The target is the bacterial phosphoribosylformylglycinamidine synthase subunit PurS.

Target sequence: MKARVHVSLKTGVLDPQGKAIGLTLANLGFTGLGEVRQGKLIELELTEDDAEAARKSVEEMCEKLLANTVIENYAIEFEDD

Starting binder sequence: SSAADRRLFNAIIDAVKEVMEEVGEDIGDKKKAEKFLDDLLKEYYRKFDEEGMSPVKALPEMTELVANFHAKNKYQ

All structures and changes in binding described here are computed predictions, not measurements.

The first step changes the binder's alanine 11 to lysine and glutamate 64 to asparagine, and is predicted to weaken binding greatly. Lys11 keeps alanine's contact with target Leu28 and hydrogen bonds to the backbone of target Asn27, while position 64 still only grazes target Gln17. Elsewhere, binder Ala15 loses target Thr24 and binder Ala67 loses target Pro16, suggesting that the longer side chain disturbs the wider fit. The starting sequence remains the working design.

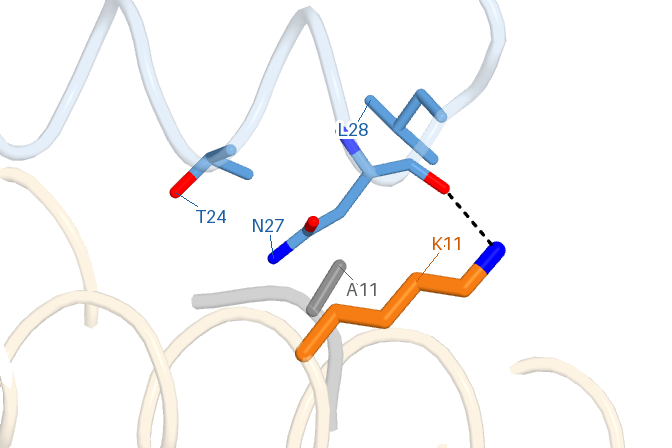
Alanine 11 (gray) to lysine (orange), with target Thr24, Asn27 and Leu28 in blue. Throughout, dashed lines are the polar contacts of just the one model drawn; the text follows the consensus of the predictions, so the two can differ.

Changing alanine 11 to leucine and glutamate 64 to phenylalanine scores below the working design. Leu11 retains the backbone hydrogen bond to target Asn27 and adds packing against it, so the contacts do not explain the drop. Phe64 hardly reaches target Gln17 and may leave a hydrophobic ring exposed.

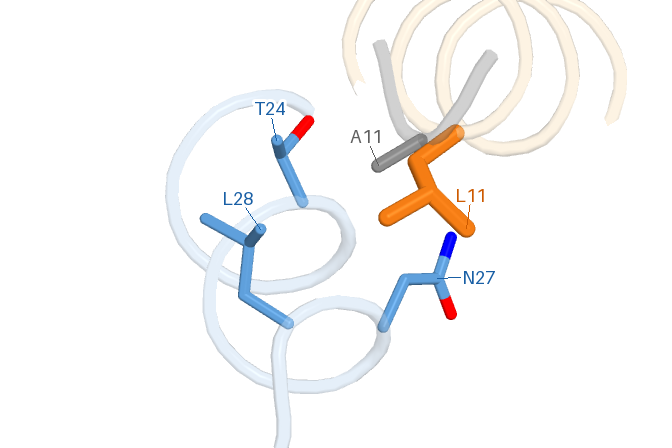
Alanine 11 to leucine, beside target Thr24, Asn27 and Leu28.

The next step, valine 19 to lysine with glutamate 22 to asparagine, scores far below the working design. The variant cannot be placed reliably on the target. Binder Val19 normally rests against target Pro16, Lys19 and Ala20, and binder Glu22 forms a salt bridge with that lysine. Removing the acid while putting a positive charge beside the target's own probably spoils both packing and charge pairing.

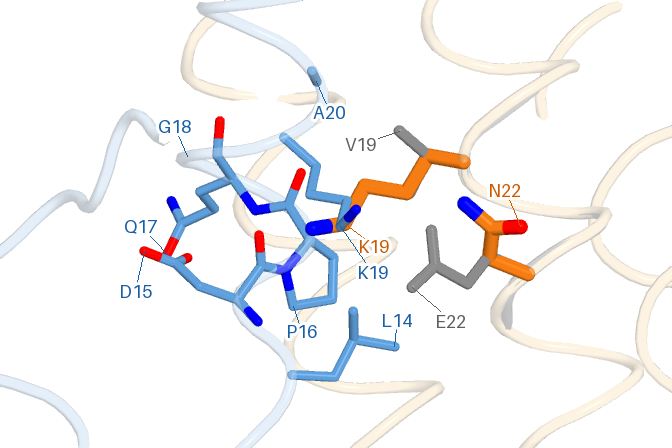
Valine 19 to lysine and glutamate 22 to asparagine, overlaid on the earlier pose near target Leu14, Pro16, Lys19 and Ala20.

Alanine 11 to serine, together with glutamate 22 to tryptophan, is predicted to weaken binding. Serine reproduces alanine's contacts. Trp22 still lies against target Leu14 and Lys19 but cannot form the salt bridge, and binder Ala67 loses target Pro16. The missing charge pair is a plausible cause, though serine may share the cost.

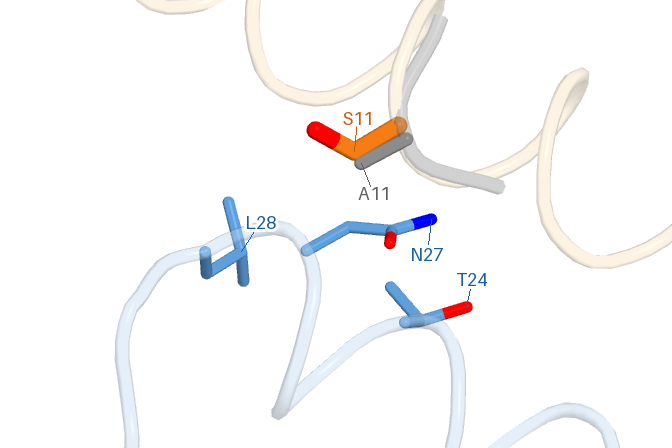
Alanine 11 to serine, with target Thr24, Asn27 and Leu28.

Changing tyrosine 45 to arginine and threonine 63 to glycine is predicted to strengthen binding. Position 45, on the binder's second helix, has no lasting target contact in either form. Gly63 gives up threonine's packing against target Gln17 and Ala20, yet binder Leu59 now reaches Ala20. Less bulk may let the third helix settle closer, although an indirect effect of Arg45 is also possible. Both changes enter the working design.

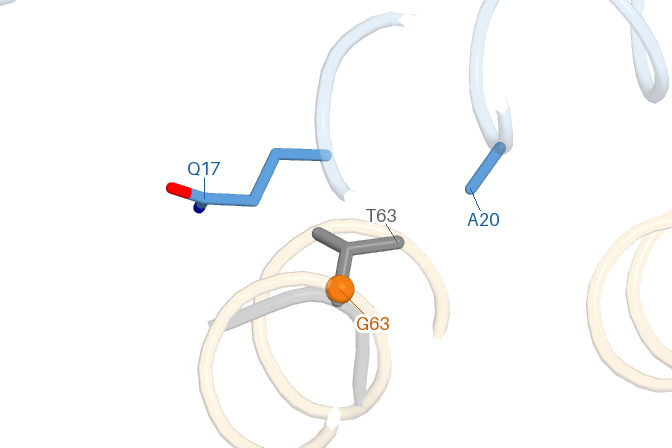
Threonine 63 to glycine, opposite target Gln17 and Ala20.

With glutamate 18 changed to aspartate and aspartate 26 to glycine, the binder scores about level with the working design, which is retained. The shorter Asp18 largely withdraws from target Leu23, Gly26 loses target Leu14, and binder Val23 loses target Pro16. These contacts appear to contribute little.

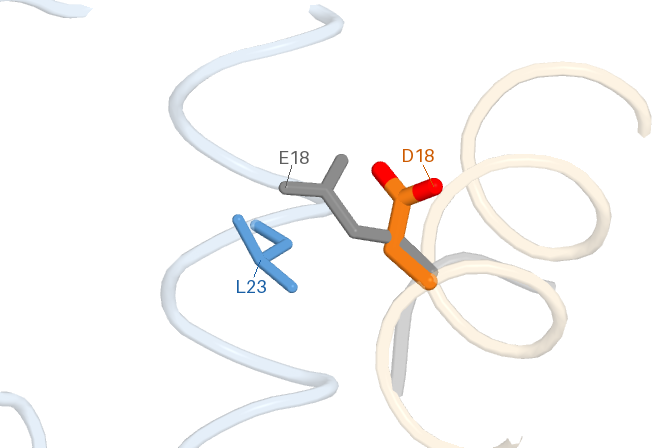
Glutamate 18 to aspartate, beside target Leu23.

A step combining glutamate 18 to leucine and tyrosine 75 to phenylalanine scores below the working design. Leu18 still meets target Leu23, and Phe75 still meets target Val13 and Ile71. The pair removes a charge and a hydroxyl, but the unchanged contacts leave the result unexplained.

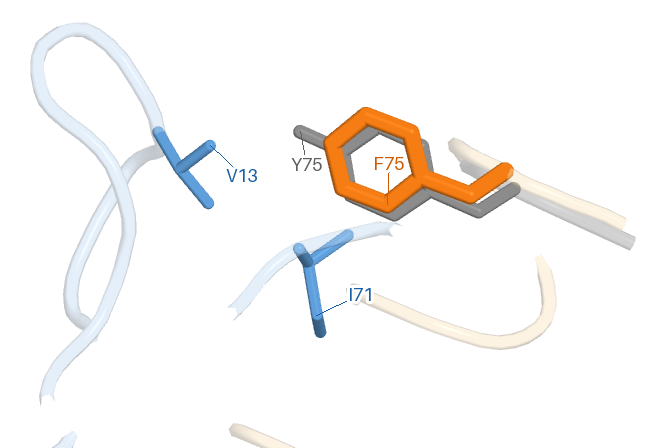
Tyrosine 75 to phenylalanine, with target Val13 and Ile71.

Alanine 15 to methionine plus valine 66 to isoleucine is predicted to weaken binding sharply. No dependable model of the complex emerges. In the working design, Ala15 sits against Leu23 and Thr24 on the target's helix, and Val66 against target Pro16. Both replacements are hydrophobic but larger, so crowding is a likely explanation.

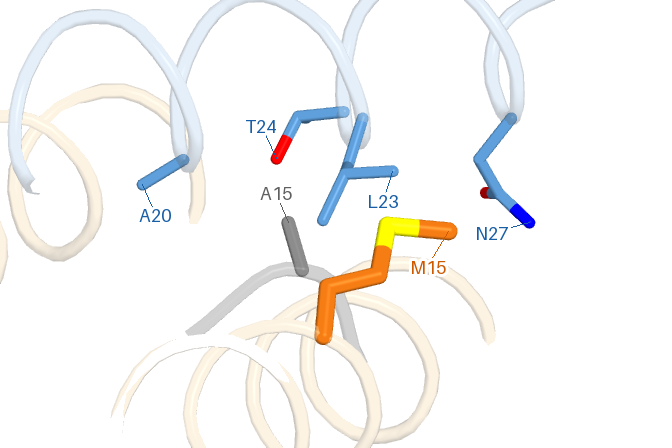
Alanine 15 to methionine, near target Ala20, Leu23, Thr24 and Asn27.

Changing leucine 8 to phenylalanine and glutamate 64 to threonine leaves predicted binding about the same. Phe8 takes over leucine's contact with target Leu28, Thr64 gains a hydrogen bond to target Gln17, and binder Ala11 adds packing against target Asn27. The new bond may merely replace one with water. Neither change is kept.

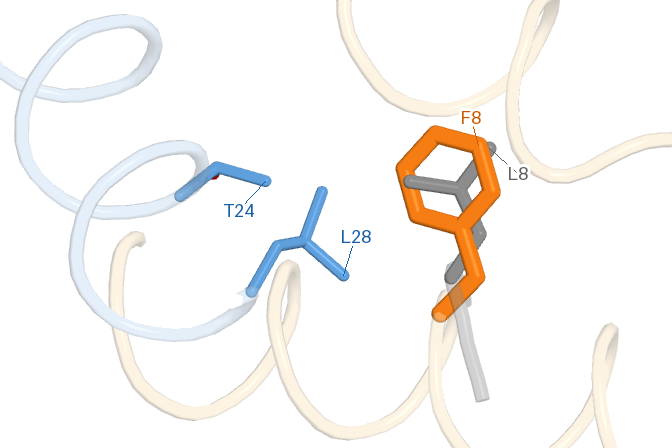
Leucine 8 to phenylalanine, beside target Thr24 and Leu28.

Isoleucine 12 to valine, paired with glycine 63 to serine, scores on a par with the working design and is not adopted. Position 12 only brushes target Thr24 either way. Ser63 restores packing against target Gln17, while binder Val23 loses target Pro16. There seems to be room for a small side chain at position 63.

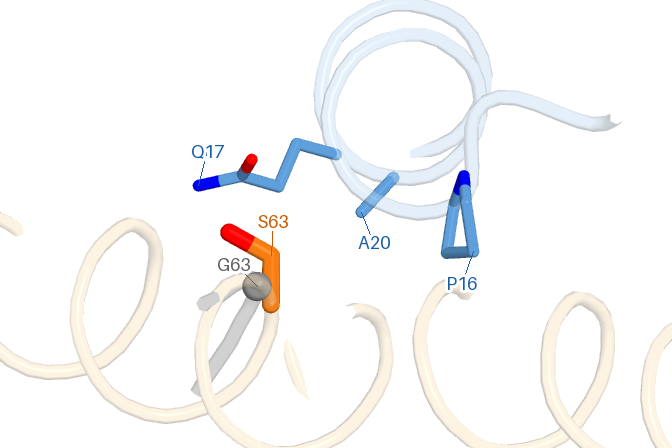
Glycine 63 to serine, with target Pro16, Gln17 and Ala20.

The next step changes leucine 59 to glutamine and proline 60 to histidine, with little effect on predicted binding. Gln59 exchanges hydrophobic contact with target Ala20 for a hydrogen bond to target Thr24, apparently an even trade. His60, like the proline, just skims target Gln17. The working design keeps Leu59 and Pro60.

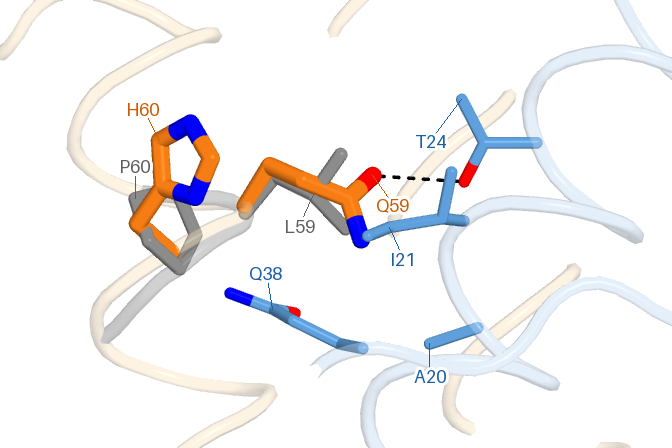
Leucine 59 to glutamine and proline 60 to histidine, near target Ala20, Ile21, Thr24 and Gln38.

Changing isoleucine 12 to asparagine and alanine 15 to phenylalanine scores far below the working design. The binder's placement becomes uncertain. An aromatic ring probably cannot fit where alanine's methyl meets target Leu23 and Thr24, consistent with the methionine variant. Binder Ile12 scarcely contacts the target, but making it polar could unsettle the binder's own fold.

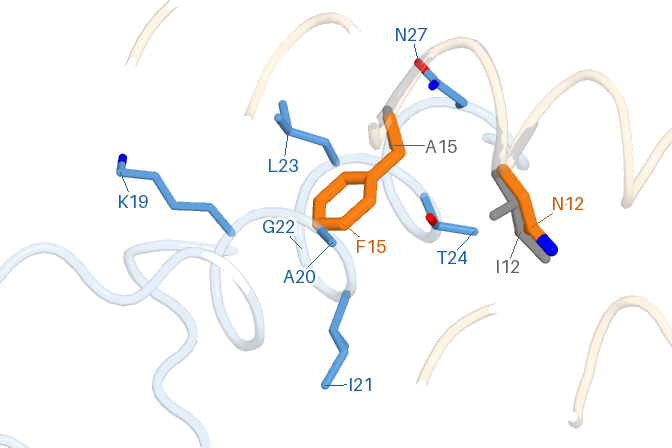
Isoleucine 12 to asparagine and alanine 15 to phenylalanine, overlaid on the earlier pose near target Ala20, Leu23, Thr24 and Asn27.

Leucine 59 to tyrosine with glycine 63 to lysine is predicted to weaken binding greatly. The variant has no trustworthy bound arrangement, so only the old contacts offer a clue. Binder Leu59 and Gly63 face the target's helix at Ala20 and Gln17, where two bulky side chains could force the proteins apart.

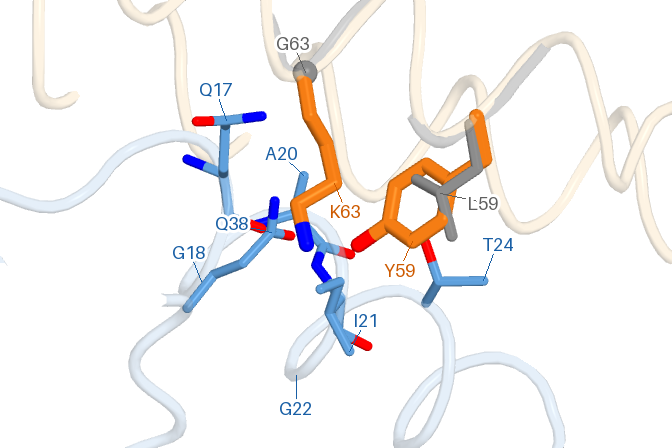
Leucine 59 to tyrosine and glycine 63 to lysine, overlaid on the earlier pose near target Gln17, Ala20, Ile21 and Thr24.

When alanine 11 changes to asparagine and alanine 67 to valine, the binder scores far below the working design. Its position on the target is again unresolved. Ala11 normally adjoins target Asn27 and Leu28, and Ala67 adjoins target Pro16 and Gln17. Either site may be too tight for more bulk, and both replacements favor helices less than alanine does.

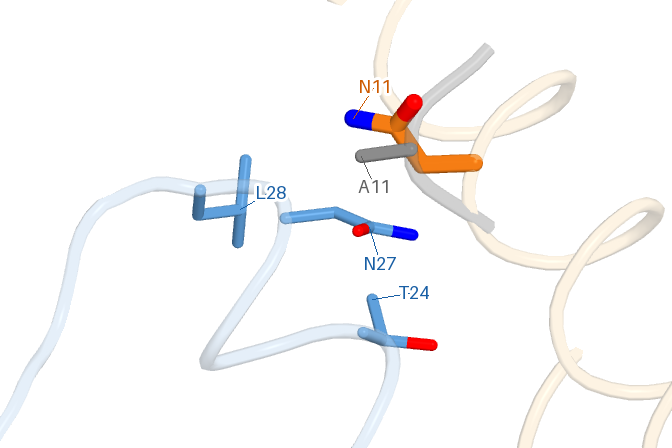
Alanine 11 to asparagine, with target Thr24, Asn27 and Leu28.

Changing alanine 58 to isoleucine and alanine 71 to isoleucine scores above the working design. Neither alanine has a persistent target contact, but the binder's new Ile71 reaches a target loop residue that is also Ile71. Binder Ile58 stays off the target, while its neighbor Leu59 gains target Ile21. Added hydrophobic contact probably explains the gain, though the two contributions cannot be separated. Both changes are carried forward.

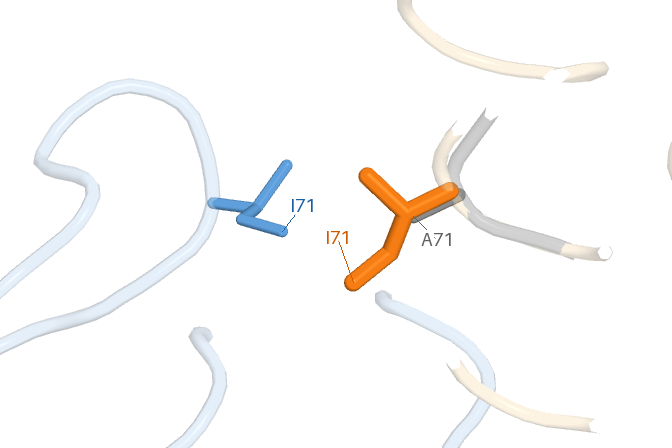
Binder alanine 71 to isoleucine, beside the target's Ile71.

Alanine 11 to glycine, combined with leucine 59 to glutamine, is predicted to weaken binding. Gly11 keeps the backbone hydrogen bond but loses the packing against target Asn27 and Leu28. Leu59 by now lies against target Ala20, Ile21 and Thr24, all of which glutamine only grazes, without its earlier hydrogen bond. Thinner packing at either site could account for the loss.

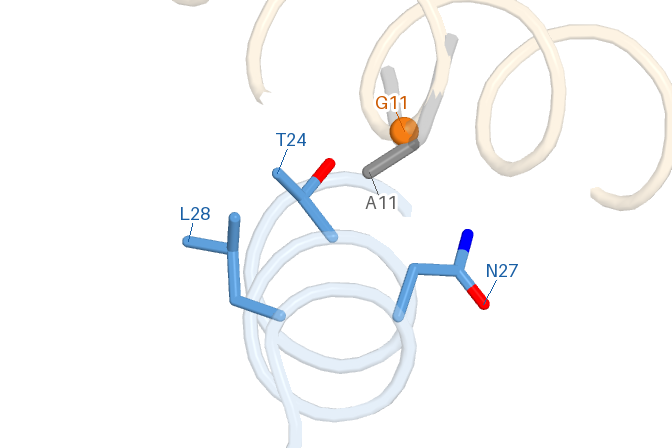
Alanine 11 to glycine, near target Thr24, Asn27 and Leu28.

A step changing glutamate 22 to aspartate and aspartate 26 to glutamine scores about the same as the working design and is set aside. Asp22 sheds its packing against target Leu14 and Lys19 but preserves the salt bridge. Gln26 still touches target Leu14, and binder Val23 loses target Pro16. Charge seems to matter more than length at position 22.

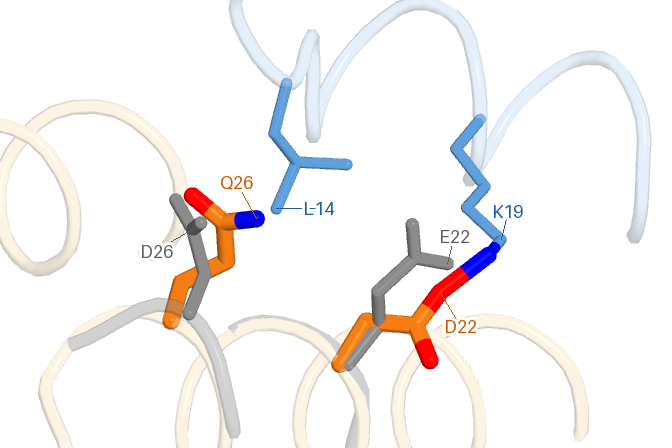
Glutamate 22 to aspartate and aspartate 26 to glutamine, with target Leu14 and Lys19.

Changing alanine 11 to serine and tyrosine 75 to phenylalanine scores below the working design. Ser11 holds the backbone hydrogen bond to target Asn27 but no longer packs against it, while Phe75 keeps tyrosine's contacts with target Val13 and Ile71. Each change has appeared in another losing pair, so either could be responsible.

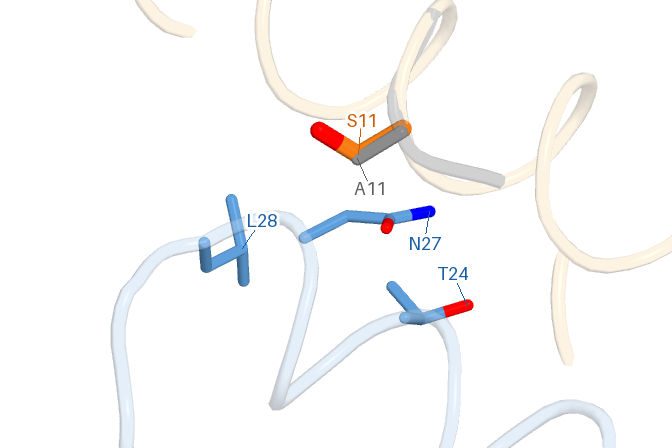
Alanine 11 to serine, beside target Thr24, Asn27 and Leu28.

The best design combines tyrosine 45 to arginine, alanine 58 to isoleucine, threonine 63 to glycine and alanine 71 to isoleucine. It scores far above the starting binder, and its interface is modelled with confidence.

Final binder sequence: SSAADRRLFNAIIDAVKEVMEEVGEDIGDKKKAEKFLDDLLKEYRRKFDEEGMSPVKILPEMGELVANFHIKNKYQ

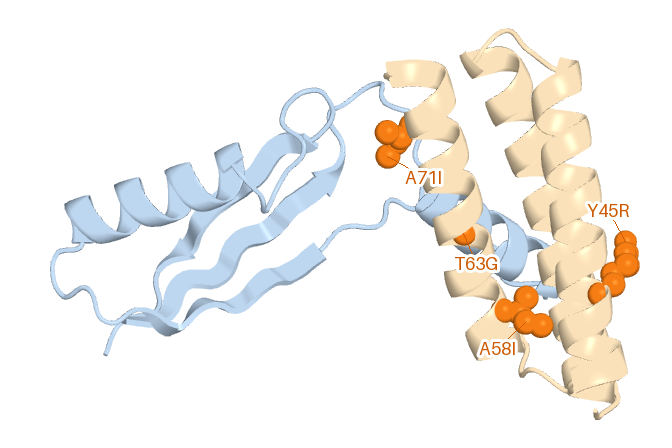
The final complex, with the target pale blue, the binder pale orange and side chains that differ from the start as orange spheres.

The predictions favor a binder whose first and third helices fit closely against the target's helix from Pro16 to Leu28. Because changes come in pairs, the preferences at single positions are inferences. On the binder, small residues suit the closest approaches: alanine at 11, 15 and 67, and glycine or serine at 63. Hydrophobic side chains suit the sites around them, with Val19 and Val66 against target Pro16, Leu59 against target Ala20, Ile21 and Thr24, and Ile71 and Tyr75 against the target's Ile71. An acid at binder position 22, either glutamate or aspartate, pairs with target Lys19.

Binder positions 8, 26 and 60 appear more tolerant, and variants with new hydrogen bonds from 59 or 64 bring no predicted gain. The changes to avoid are added bulk at 15 or 67, a long side chain at 63, a positive charge at 19 and loss of the acid at 22. Every variant that replaces Ala11 or Tyr75 also scores below its working design, so both are best kept.